Q: The target is a PilT protein domain protein: MSVLVLDTSAIVAFTQGSVDVGEPIAEVRDSGGTILVPVVCVVEAARTVDAAMLHLLTEHPACELVPLTGNEWPMAATTTLMLGRLDLATSLMAAASRGGFVLTGEPLAYGALGEDVVISLGA

The starting nanobody, numbered sequentially like the target, is: QVQLVESGGGLVQAGGSLRLSCAASGRTSSINGMGWFRQAPGKEREFVAAIQRLNDSTYYADSVKGRFTISRDNAKNTVYLQMNSLKPEDTAVYYCAAAEKFSRGLDLLEKYAYWGQGTQVTVSS

Co-folded model of the target and the binder:
Amino acid sequence: MSVLVLDTSAIVAFTQGSVDVGEPIAEVRDSGGTILVPVVCVVEAARTVDAAMLHLLTEHPACELVPLTGNEWPMAATTTLMLGRLDLATSLMAAASRGGFVLTGEPLAYGALGEDVVISLGA
Amino acid sequence: QVQLVESGGGLVQAGGSLRLSCAASGRTSSINGMGWFRQAPGKEREFVAAIQRLNDSTYYADSVKGRFTISRDNAKNTVYLQMNSLKPEDTAVYYCAAAEKFSRGLDLLEKYAYWGQGTQVTVSS
């Protein structure tokens, strides 16, 4: 079963109607897999995206919101130091814990940590 | 930049088998799908098979279903095409290709950004 994590850039692309996000989401749904949406990534997306559009994603039955829990703070802190952004860190942590991939429009931001885990939305 | 190198082509009798390999190097983390196409003399390049990183979905042209199997070795960034029950009409240059984006239309040439140089497969009667 597939697990696909949407990071901040993928969430934004989804709200913009991107086919590059829609196709992998449809594939995962059709295969009985799970779409993970890290809460920190939703918060970052809300800086530029209307809340009504974000509700369409976060309230969808195929999507699972993933919080940053209290006992995760050491891993989140370490990963954020490596990547420079907490939202990217929570995306990697969700993918690692659930054995999935991160869908992103900014694959280079993950550097070496993103190797074999990141699926690019494209150029 | 991604580089693709095919191997495993050759001459085989009808009914025989060959296994093609395609090794990817360079920025392989940018690859979401890989596929095989073939081109016989005087014909257009046609789709054979493809595989996605996401959930390992596979796709086959109708002409090869049940005879060819595409598979992937994640550890070696290598894709294989196992070709069984070969027929003279399978004779062609086989090309490995890689797509950066996930797409449900991997049977389309335009989805692929990187191409290998090809390997000749010749099936004699």

A: Every structure and outcome here comes from a prediction model, not a measurement, and real binding may differ.

Q: In the first round, what does the binder mutation R104K do?

A: In CDR3, R104 forms salt bridges with target E27 and D30, rests against A26 and makes a backbone hydrogen bond to E23. The mutation is predicted to diminish binding. No reliable pose emerges, but since lysine keeps the charge, arginine's reach or forked tip may matter here.

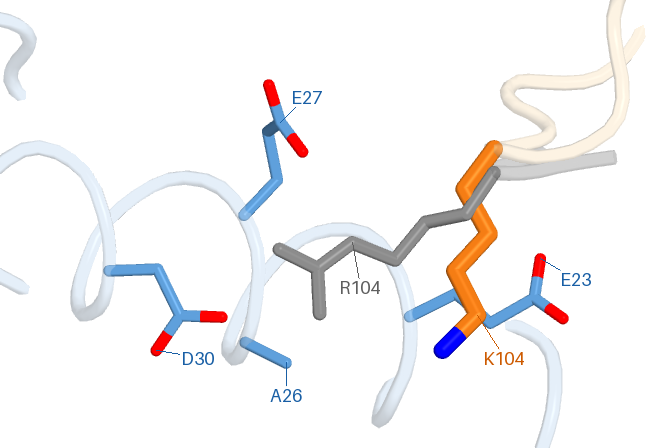
R104K, with the old side chain gray, the new one orange, and target E23, A26, E27 and D30 blue. Only one of the repeated predictions is pictured each time, with dashes for its possible hydrogen bonds; the description keeps to bonds found in a majority of the models.

Q: What about I31G in CDR1?

A: I31 has no stable contact with the target. The calculation favors glycine, which enters the running best. G31 only grazes target I119, while binder L54 loses target P24 and binder S57 loses its hydrogen bond to target E27. These contacts do not explain the gain.

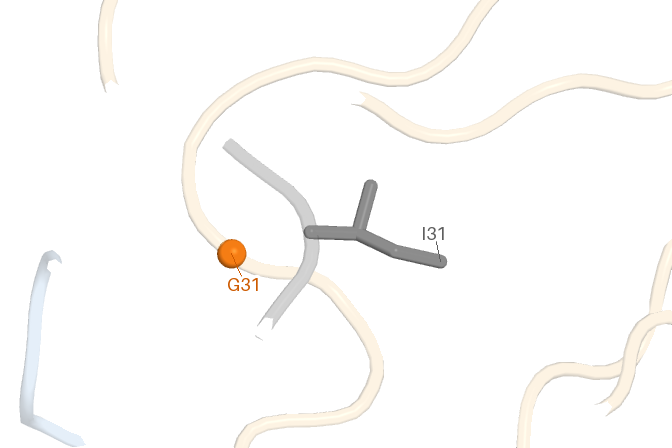
I31G, with no target residue near enough to draw.

Q: And D56G with K101A?

A: Binder D56 has no steady partner, while K101 forms a salt bridge with target D20 and touches L121 and G122. The pair is strongly disfavored by the calculation and cannot be placed confidently. Losing the lysine's contacts is a plausible cause, though glycine could also loosen CDR2.

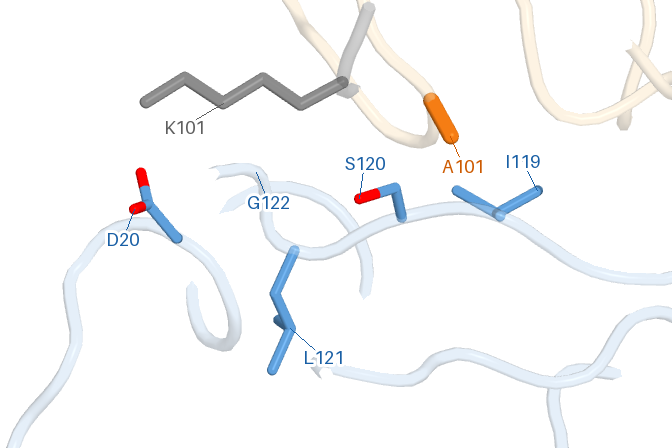
K101A laid onto the earlier pose, near target D20, L121 and G122.

Q: How do R27Y and R53L fare together?

A: Binder R27 brushes target L108. R53, in CDR2, lies against target F101 and hydrogen bonds to the backbone of D116 and V118. These mutations are predicted to diminish binding. Y27 finds no lasting contact and L53 scarcely reaches F101, so either could contribute.

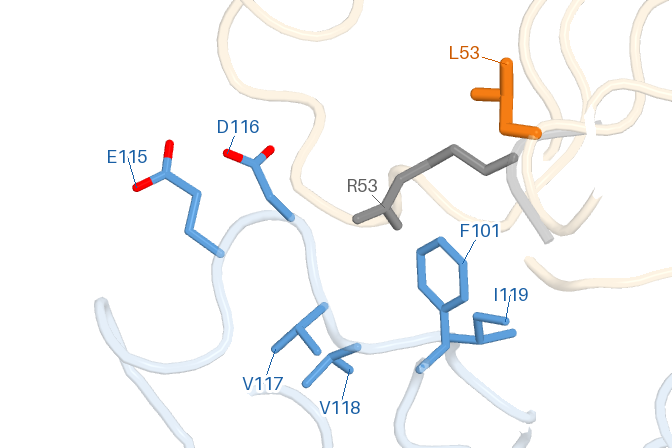
R53L beside target F101, D116 and V118.

Q: What does R53V do alone?

A: It replaces the same arginine, with its hold on target F101, D116 and V118, and the calculation disfavors it. Valine only skims F101. A short, neutral side chain probably suits this spot poorly, with an aromatic ring to reach and acidic residues nearby.

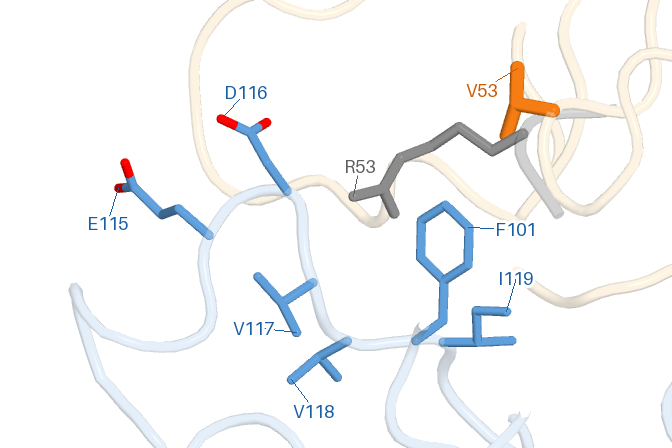
R53V beside target F101, D116 and V118.

Q: What happens with Q52K and F102Y?

A: Binder Q52 lightly touches target E27, and binder F102 sits against the target helix at E23, P24 and E27. The pair is predicted to boost binding, and both join the running best.

K52 forms a salt bridge with E27. Y102 hydrogen bonds to that glutamate, contacts target E23, P24 and I119, and pairs backbone to backbone with S120. Binder T28 gains a hydrogen bond to target D116, while binder K101 gives up target D20 and L121. A positive charge and a hydroxyl both plausibly suit E27, but this round cannot divide the credit.

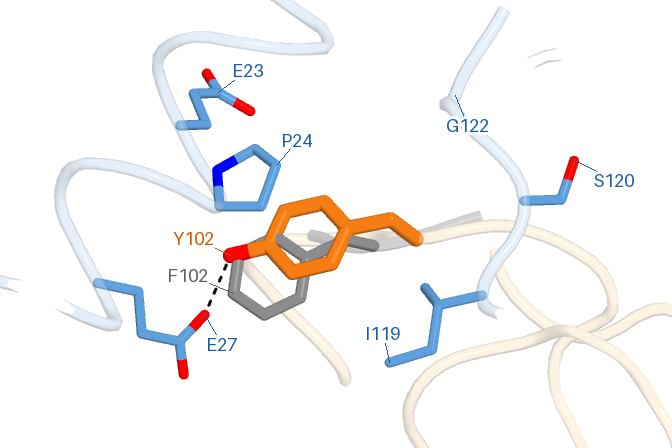
F102Y among target E23, P24, E27, I119 and S120.

Q: Next, K52L with L54F?

A: In CDR2, K52 holds that salt bridge, and L54 nestles against hydrophobic target residues V28, F101 and I119. The calculation heavily disfavors the combination, giving no dependable pose. Leucine cannot pair with E27's charge, and phenylalanine may crowd the patch.

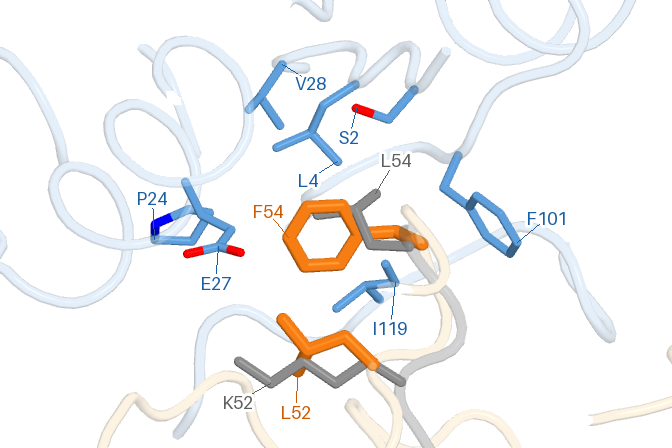
K52L and L54F near target E27, V28, F101 and I119.

Q: How about L54I with Y102F?

A: L54 covers that patch, while Y102 hydrogen bonds to target E27 and S120. Together these mutations are predicted to diminish binding sharply. I54 touches target L4, V28 and I119 but leaves F101. F102 makes backbone bonds with target S120 and G122 but lacks the hydroxyl for E27, and binder S30 loses its backbone bond to S120. The missing hydroxyl, the altered branching or both may be responsible.

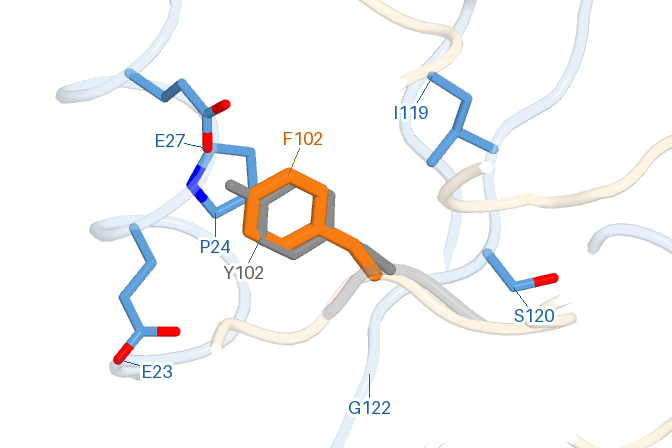
Y102F among target E23, P24, E27, S120 and G122.

Q: And K101T with Y102I?

A: Binder K101 now rests on target S120 and G122, next to Y102 on the target helix. This pair is strongly disfavored, and its placement is uncertain. Two beta-branched residues may distort CDR3, and isoleucine offers neither ring nor hydroxyl.

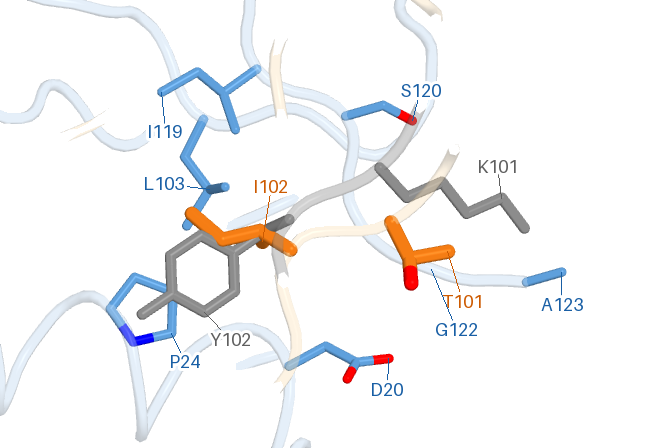
K101T and Y102I near target P24, I119, S120 and G122.

Q: What comes of L54T with Y59K?

A: L54 contacts target V28, F101 and I119, whereas binder Y59 makes no consistent contact. Binding is predicted to diminish greatly, with no convincing pose. Threonine is probably too small and polar for the patch, although Y59K may share the blame.

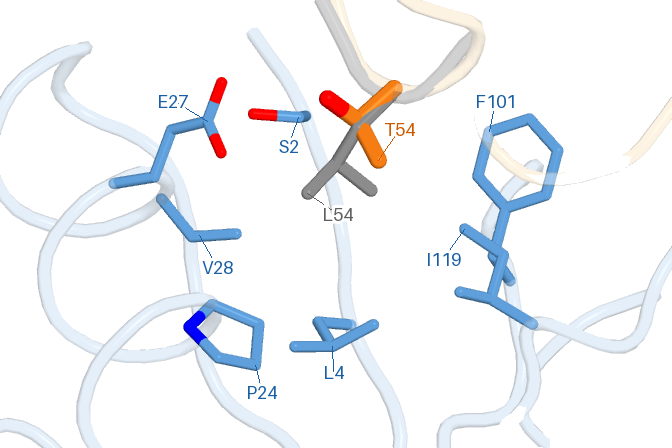
L54T laid onto the earlier pose, near target V28, F101 and I119.

Q: What does R53K do?

A: R53 still leans on target F101 and bonds to the backbone of D116 and V118. Predicted binding is essentially unchanged, so the running best keeps arginine. K53 retains the F101 contact without those bonds, and binder T28 gains a bond to the D116 backbone. Set beside leucine and valine, this suggests that length and positive charge matter more than arginine's particular hydrogen bonds.

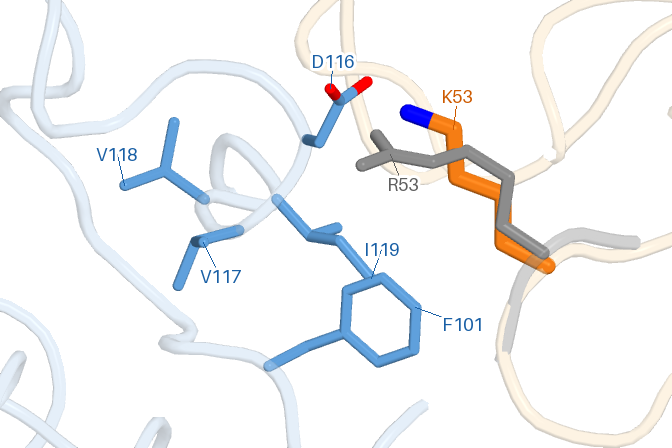
R53K beside target F101, D116 and V118.

Q: And L54I with N55D?

A: L54 occupies its hydrophobic patch, and binder N55 grazes target S2, E27 and S31. The calculation disfavors this by a wide margin. I54 shifts to target S2, L4 and F101, leaving V28 and I119, while D55 just brushes S2. Binder K52 and Y102 lose packing against target E27 and E23, respectively. Isoleucine may fit poorly, and E27 may repel the aspartate.

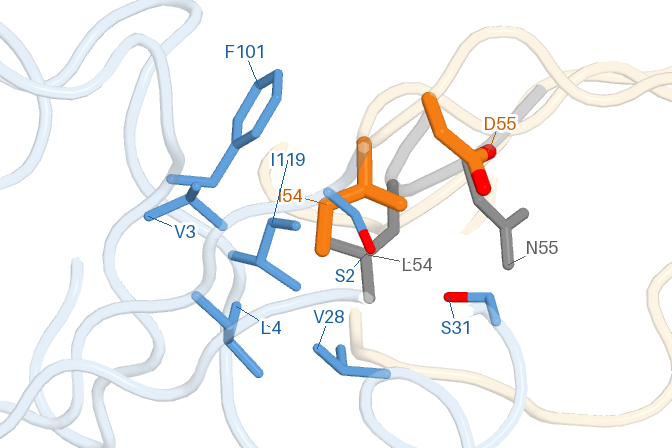
L54I and N55D near target S2, L4, V28, S31 and F101.

Q: What about R104K with G105E?

A: At this stage binder R104 only lies against target E23, and G105 has no steady partner. The pair is predicted to boost binding, and both carry forward. K104 keeps the E23 contact, and E105 makes no stable one. Binder L54 gains a backbone hydrogen bond to target S2, while Y102 loses target I119.

Arginine's salt bridges from the first round are already gone, which may be why lysine is now acceptable. The contacts leave the gain itself largely unexplained.

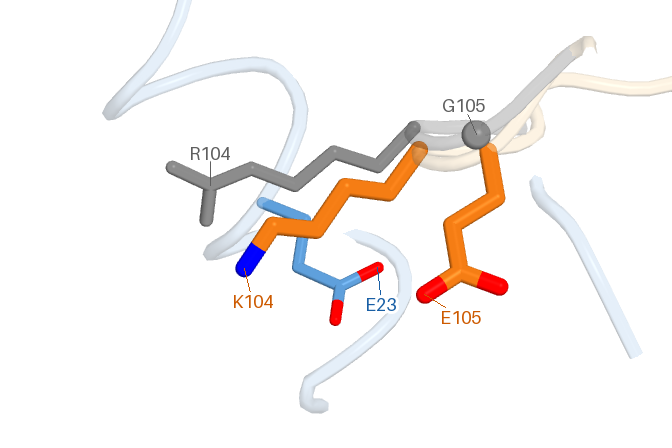
R104K and G105E with target E23.

Q: How does S30L fare?

A: In CDR1, S30 shares a backbone hydrogen bond with target S120. Leucine is disfavored by the calculation. That bond disappears, L30 only skims target V118, I119 and S120, and binder T28 loses its packing against target D116. The extra bulk probably keeps the backbones apart.

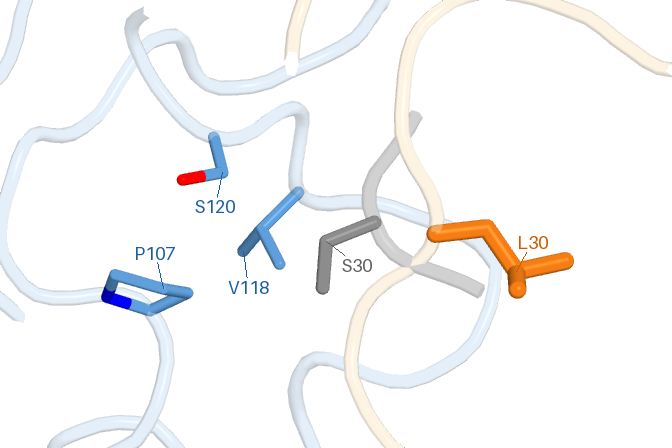
S30L near target P107, V118 and S120.

Q: What does Y102L do?

A: Y102 sits against target E23 and P24 and hydrogen bonds to E27 and the S120 backbone. This mutation alone is predicted to diminish binding severely. No trustworthy pose remains, suggesting that hydrophobic bulk cannot replace the ring and its hydroxyl.

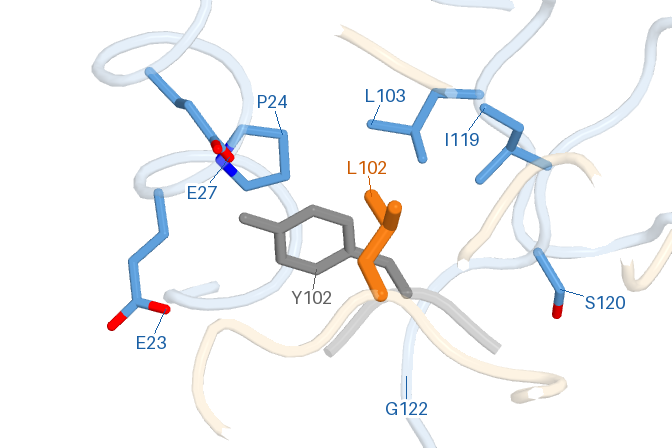
Y102L among target E23, P24, E27 and S120.

Q: And K101E together with Y102L?

A: Binder K101 touches target S120 and G122, and Y102 links the target helix to S120. The calculation strongly disfavors the pair, again without a settled pose. Y102L could account for that by itself, so the effect of reversing the charge is unclear.

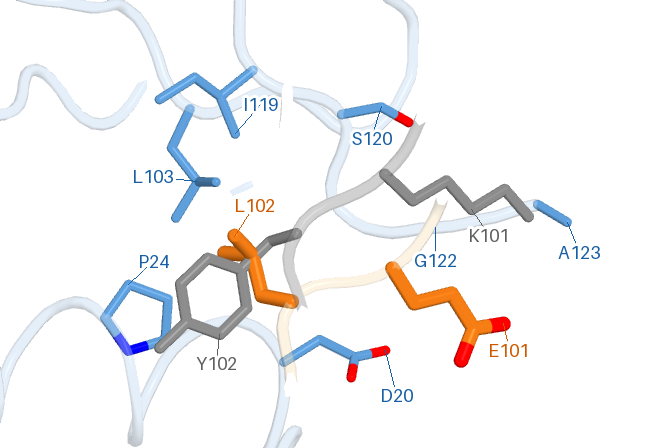
K101E and Y102L near target D20, P24, S120 and G122.

Q: Which design comes out best overall?

A: The one carrying I31G, Q52K, F102Y, R104K and G105E. The calculation favors it greatly over the start, with moderate confidence in its interface. Its sequence is: QVQLVESGGGLVQAGGSLRLSCAASGRTSSGNGMGWFRQAPGKEREFVAAIKRLNDSTYYADSVKGRFTISRDNAKNTVYLQMNSLKPEDTAVYYCAAAEKYSKELDLLEKYAYWGQGTQVTVSS

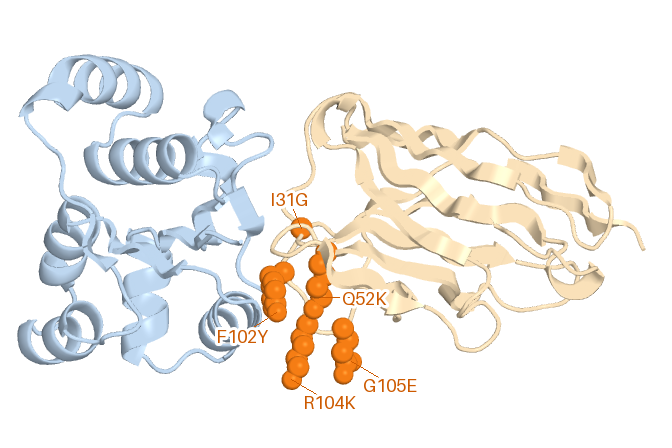
The final complex, with the target pale blue, the binder pale orange and the mutated side chains as orange spheres.

Q: So what does this target want from a binder?

A: The predictions favor positive or hydrogen-bonding partners for target E27, supplied by binder K52, N55 and Y102, with the tyrosine ring against target E23 and P24. They favor leucine at binder position 54 for target V28, F101 and I119, and a long, positive side chain, arginine or lysine, at 53. In CDR1, small residues at 30 and 31 are preferred, with S30 bonding to the target's S120 backbone and T28 to target D116. Binder K101 and K104 add contacts with target G122 and E23, respectively.

They disfavor valine at binder position 53 and leucine at 30 or 102. Replacing L54 or K101, removing the charge at 52 and placing an acid at 55 also look risky, though that evidence comes only from paired mutations.